# Mutating a minibinder against phosphomevalonate dehydratase

The target is the small subunit of phosphomevalonate dehydratase from Methanocaldococcus jannaschii.

Target sequence: MELKGRSISKGIIEGIAIVSKKPFSFLGGVDEEGNIIDKDSDLYGQSLKGKIFVFPYGRGSTVGSYVIYGLAKRGILKGIVNKECEPIVATGAILGGIPLVDKIDIEEIKTGDRIVVDGNTGVVKILNK

Starting binder sequence: GKIEEIYERLKELLGDNFELNVMEKSPDNVRVLFDVEVNPEQAEEIEELLEENADVEALLFLEENGTASILVNEKFARKVLEIIEEVFQ

Here is the predicted structure of the unmutated complex.
């Protein structure tokens, strides 16, 4: 199954999706190892490590861009898919060098799906669908 | 420098109705974020001008609060300033 969106950050990654249905704040929502520590998150107690993070949009301050950058550079966060990206998340992904595609119907993606995020073309492919 | 000149021109044009942020990780990886208060007609004009100047590779984010956010590589920041000036003059 292919979903067409908007290319925000270039690159191609294949990986396992972890999906939040709620907006997410990287500052205060995740620790430096990728563990989700925001108790109000629907993913509380789970980890972003080695995952493609799928969520509606980010919230919070510009510091969130550097949190994303750090997770990307440490090899923890592999890619991002959004319903509607905003500048903080976009900047973090671009500076961190991980693919990001937005304008995606993220309801089609479930936690555990193997997906390909093609940030060069703006295509997200759900494998096994 | 160039960023200070851009800031001064935006201040003359927009008063307090903008923000300019520079995010640098290396000399070759510098991003400039323009946050500009807009009405719907100005937002549409910015979008059209950015499309006409696709080689700038700017990313446009239109927020519900009436803010247009334009993210661009520093080397094209003057071009984005020119686009904003065209819309607001």
């Amino acid at each position: 199954m292919e979903l067409k969106g908007r290319s925000i950050s270039k690159g191609i990654i294949e990986g396992i999706a972890i999906v939040s249905k709620k907006p997410f704040s990287f500052l205060g929502g995740v620790d430096e190892e990728g563990n989700i520590i925001d108790k109000d998150s629907d993913l509380y107690g789970q980890s972003l490590k080695g995952k493609i993070f799928v969520f509606p949009y980010g919230r919070g301050s510009t510091v969130g861009s550097y949190v994303i950058y750090g997770l990307a550079k440490r090899g923890i966060l592999k890619g991002i898919v959004n319903k509607e990206c905003e500048p903080i998340v976009a900047t973090g992904a671009i500076l961190g060098g991980i693919p990001l595609v937005d304008k995606i119907d993220i309801e089609e993606i479930k936690t555990g799906d193997r997906i390909v995020v093609d940030g060069n073309t703006g295509v997200v492919k759900i494998l096994n669908k | 420098g160039k960023i200070e000149e851009i800031y001064e021109r935006l201040k003359e044009l927009l008063g307090d109705n903008f923000e300019l942020n520079v995010m640098e990780k290396s000399p070759d990886n510098v991003r400039v974020l323009f946050d500009v208060e807009v009405n719907p007609e100005q937002a549409e004009e910015i979008e059209e001008l950015l499309e006409e100047n696709a080689d700038v590779e700017a990313l446009l984010f239109l927020e519900e609060n009436g803010t247009a956010s334009i993210l661009v590589n520093e080397k094209f920041a003057r071009k984005v300033l020119e686009i904003i000036e065209e819309v607001f003059q």

All structures and changes in binding described here are computed predictions, not laboratory measurements.

## Trial 1

The starting binder is the first reference. What does L59->K, in its third strand, do to the complex?

Result: The mutation is predicted to destabilize the complex, so the reference stays. L59 rests against the target's I8, whereas with lysine the binder cannot be placed reliably. Disturbing a hydrophobic contact may be the cause, but there are no dependable new contacts to examine.

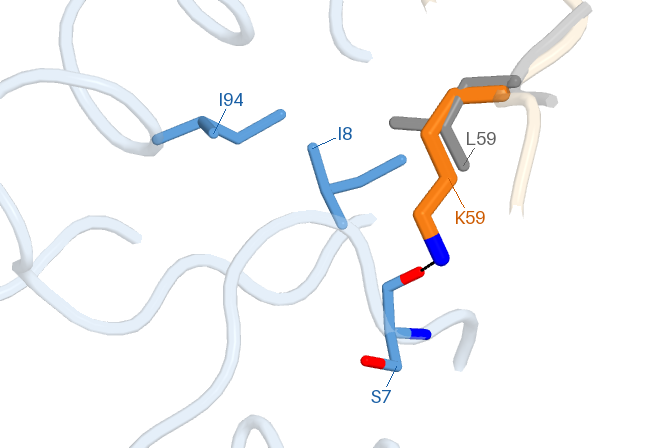
L59->K, with the old side chain in gray, the new one in orange, and target residues S7, I8 and I94 in blue. In every panel, a dashed line is a polar contact in that particular model; the text follows the consensus of the predictions, so the two can differ.

## Trial 2

How does the binder fare with S69->W in its fourth strand?

Result: Tryptophan is predicted to diminish binding and is not kept. The binder's S69 only grazes the target's P87, and the mutant has no trustworthy bound arrangement. One possibility is that the bulky indole does not fit where serine does.

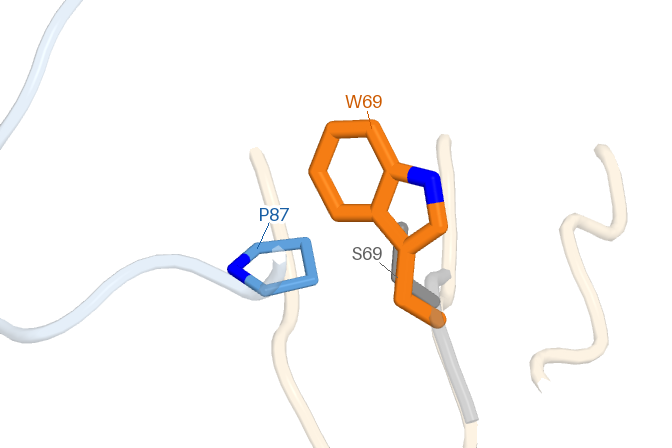
S69->W beside the target's P87.

## Trial 3

What follows from E24->Y in the binder's first strand?

Result: Predicted binding is about the same, and the reference stands. Either side chain merely brushes the target's Y66, which suggests that neither contributes much. Elsewhere, binder N29 gains contact with target L95, while binder K25 and F61 lose contact with target Y66 and A90, respectively.

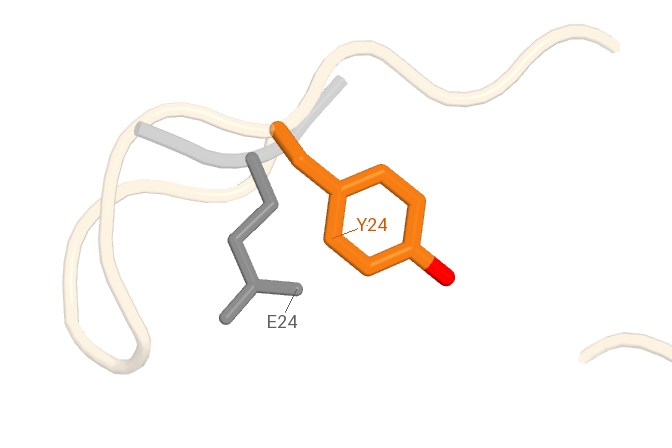
E24->Y, with no target residue near enough to draw.

## Trial 4

R31->L replaces a charged side chain in the binder's second strand with a hydrophobic one. What is the effect?

Result: The mutation is predicted to stabilize the complex and enters the reference. Arginine makes only glancing contact with the target's I94 and L95, but leucine nestles against both and against T91. This largely nonpolar helix face probably suits a compact hydrocarbon better than a long side chain whose charge prefers water.

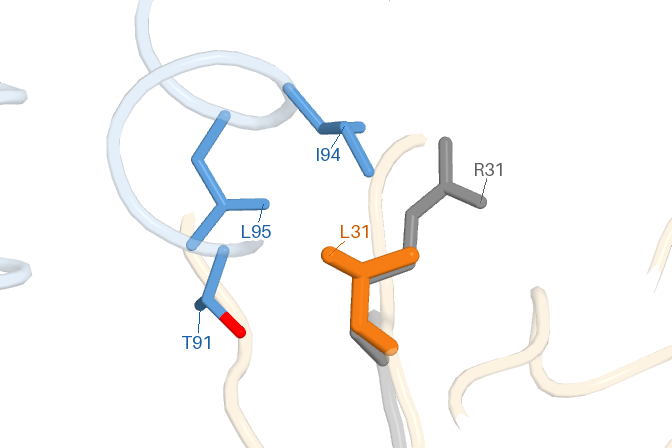
R31->L with target residues T91, I94 and L95.

## Trial 5

With L31 now in the binder, what does L59->K do in the third strand?

Result: This time it is predicted to boost binding slightly, and K59 is carried forward. Like leucine, lysine lies against the target's I8, and it adds a hydrogen bond to the backbone of target S7. Its hydrocarbon stem and polar tip suit this double role. Only L31 distinguishes this variant from that of trial 1, so lysine may help only once the binder is anchored elsewhere.

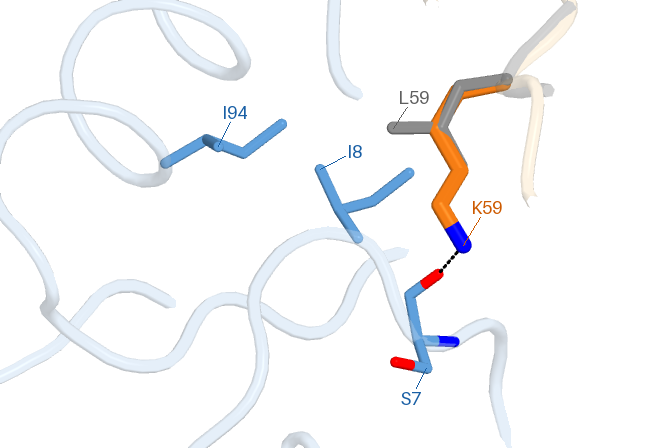
L59->K near target residues S7, I8 and I94.

## Trial 6

How does K25->Y, in the binder's first strand, compare with the reference?

Result: The prediction is that it probably diminishes binding, and it is set aside. Tyrosine meets the same target residues as lysine: Y66, Y69 and L95. These unchanged partners do not explain the difference.

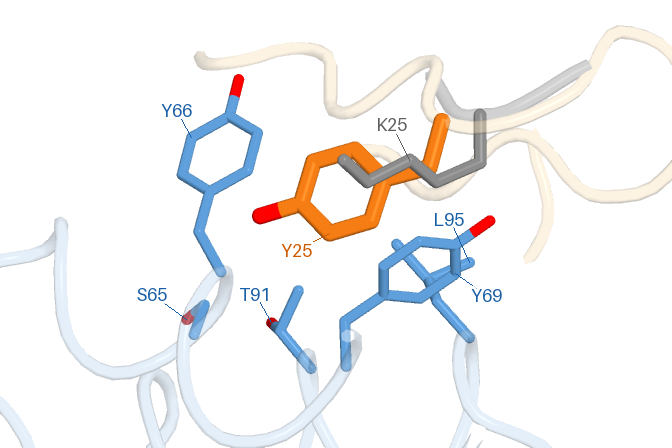
K25->Y among target residues S65, Y66, Y69, T91 and L95.

## Trial 7

What happens with K25->A at the same binder position?

Result: Alanine is predicted to stabilize the complex greatly and joins the reference. It keeps contact with the target's Y69 and L95 but no longer reaches Y66. Since tyrosine seems to fare worse than lysine, a reasonable inference is that space is tight here and a small side chain lets the surfaces fit together.

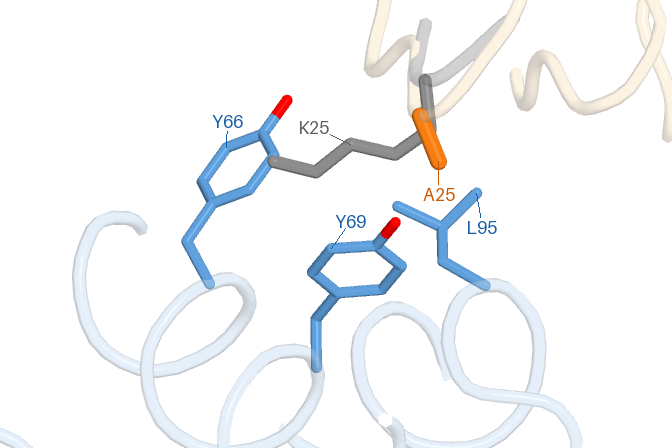
K25->A with the target's Y66, Y69 and L95.

## Trial 8

N21->E puts a negative charge on the binder's first strand. How does the complex respond?

Result: Its predicted stability is essentially unchanged, so N21 remains. Asparagine has no consistent target partner, and glutamate only skims the target's T62, apparently too lightly to matter.

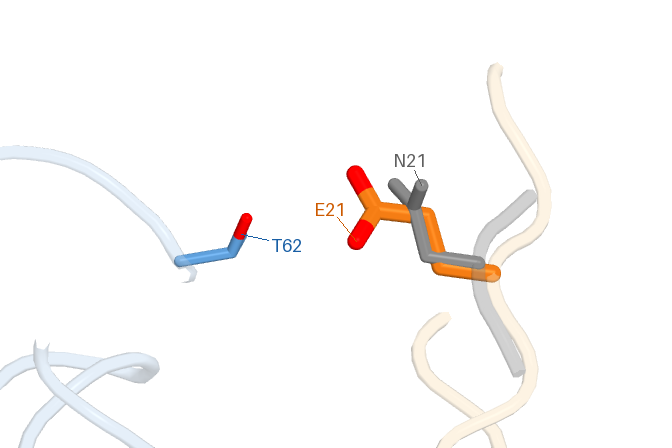
N21->E near the target's T62.

## Trial 9

What is the effect of E57->Y in a binder loop?

Result: The mutation is predicted to diminish binding sharply and is dropped. E57 forms a salt bridge with the target's K10. Tyrosine instead lies against target Y66, and the binder sits differently on the target. Losing the polar link to K10 may remove a restraint that helps orient it.

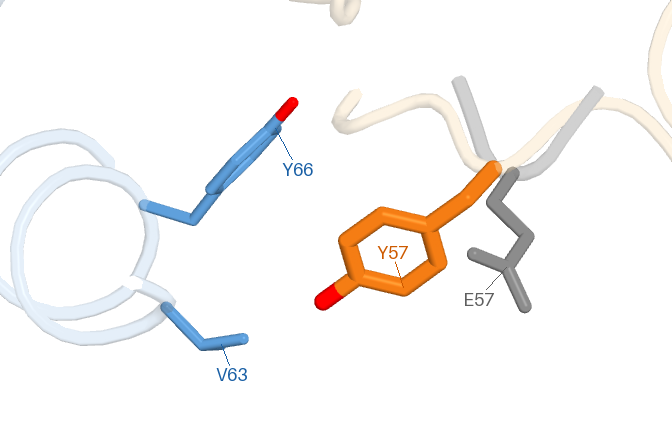
E57->Y with target residues V63 and Y66, the old binder superimposed on the new pose.

## Trial 10

Does E64->P, in another binder loop, alter binding?

Result: Predicted binding holds about level, and the reference keeps E64. Neither residue makes lasting contact with the target, and the loop seems to tolerate both the lost charge and proline's restricted backbone.

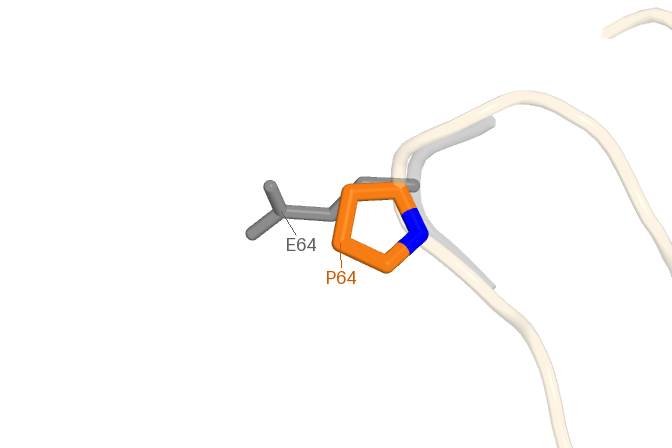
E64->P, with no target residue close enough to show.

## Trial 11

What does K59->Y do in the binder's third strand?

Result: It is predicted to destabilize the complex severely, so K59 stays. Tyrosine retains contact with the target's I8 and reaches I94, while the hydrogen bond moves from the backbone of S7 to that of I8.

Elsewhere, binder N21 and M23 gain contact with target T62, and M23 also with target Y66. However, binder E57 loses its salt bridge to target K10, and binder F61 parts from target I8. These losses may outweigh the gains.

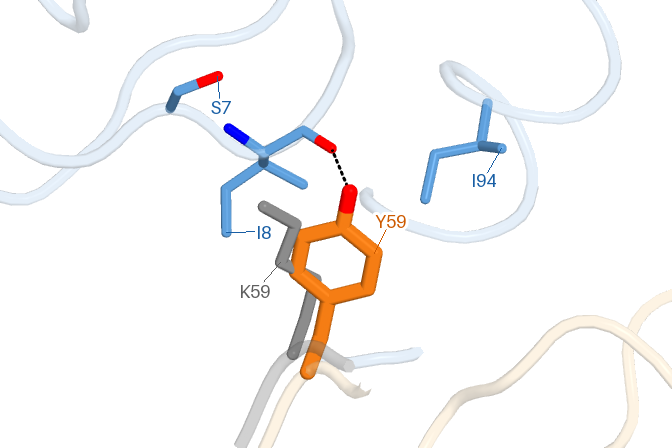
K59->Y with target residues S7, I8 and I94.

## Trial 12

How does A25->D, in the binder's first strand, affect the complex?

Result: Aspartate is predicted to diminish binding slightly, and A25 is retained. It preserves alanine's contacts with target Y69 and L95, adding a hydrogen bond to Y69 and a salt bridge to target K73. Binder M23 and S69 gain contact with target Y66 and P87, respectively, but binder N29 loses target L95.

The cost of drawing a carboxylate out of water into a snug site may exceed what its new bonds repay.

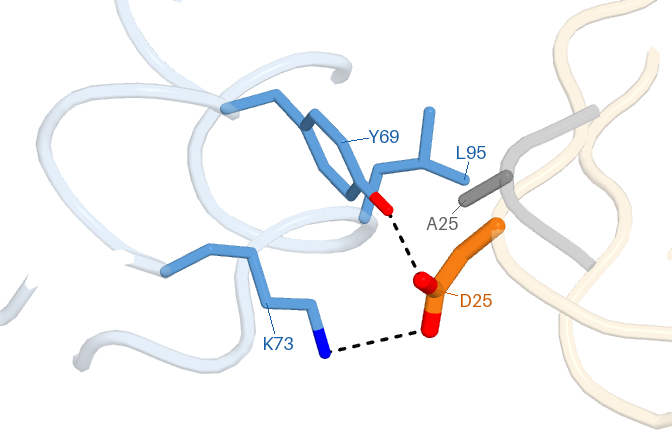
A25->D with the target's Y69, K73 and L95.

## Trial 13

What comes of M23->F, also in the binder's first strand?

Result: Phenylalanine is predicted to boost binding slightly and becomes part of the reference. Methionine leans on the target's T91, whereas the ring also touches T62, S65 and Y66. A broad, rigid side chain plausibly fills the space between these helical residues more fully.

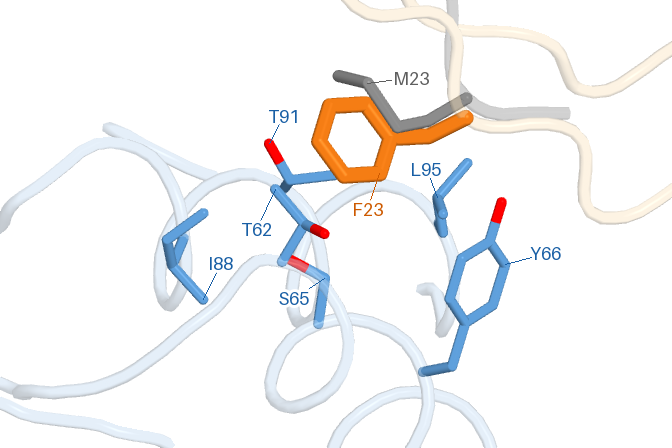
M23->F among target residues T62, S65, Y66, I88, T91 and L95.

## Trial 14

With F23 in the binder, how does K59->Y fare in the third strand?

Result: It is again predicted to destabilize the complex, and the reference is unchanged. Tyrosine once more trades lysine's hydrogen bond to the target's S7 backbone for one to the I8 backbone, and touches I8 and I94. Binder S69 gains contact with target P87.

This time binder E57 keeps its salt bridge, which may be why the penalty is smaller than in trial 11. That a penalty remains suggests lysine itself fits this site better.

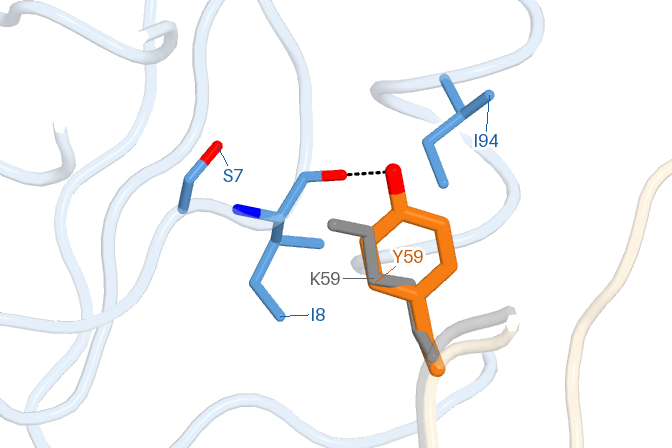
K59->Y beside the target's S7, I8 and I94.

## Trial 15

E57->Q removes a charge from a binder loop. What happens to binding?

Result: No appreciable change is predicted, and E57 stays. The salt bridge with the target's K10 becomes a hydrogen bond. Together with trial 9, this suggests that a polar link to K10 matters more than the charge itself.

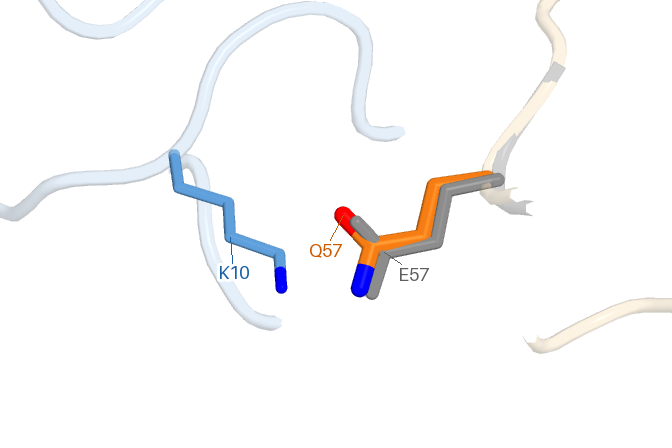
E57->Q with the target's K10.

## The best design and what the target favors

The best design overall carries M23->F, K25->A, R31->L and L59->K. It is predicted to bind far better than the starting binder, and its interface is modelled with confidence.

Final binder sequence: GKIEEIYERLKELLGDNFELNVFEASPDNVLVLFDVEVNPEQAEEIEELLEENADVEAKLFLEENGTASILVNEKFARKVLEIIEEVFQ

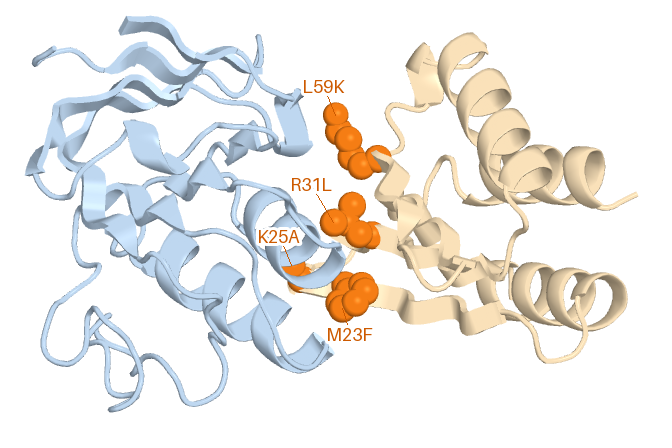
The final complex, with the target in pale blue, the binder in pale orange, and side chains that differ from the start as orange spheres.

The predictions favor nonpolar binder side chains sized to fit the target's helices: a small alanine at 25 against target Y69, leucine at 31 against target T91, I94 and L95, and, by a slight margin, phenylalanine at 23 against target T62, S65, Y66 and T91. Binder L33, F61 and L71 extend this surface around target P87, A90 and T91, although no trial varies them.

Polar links complete the modelled interface. Binder position 57 favors glutamate or glutamine facing target K10. With L31 present, position 59 favors lysine, which lies along target I8 and bonds to the S7 backbone. The backbones of binder E24 and L60 hydrogen-bond to target Y66 and R6, respectively, and binder N29 bonds to the backbone of target L95.

In the binder, the predictions argue against tyrosine at 57 or 59, tryptophan at 69, and long, bulky or charged side chains at 25. The mutations tried at 21, 24 and 64 make little difference. Added contacts alone do not guarantee better predicted binding, and the same mutation can rank differently as the rest of the binder changes.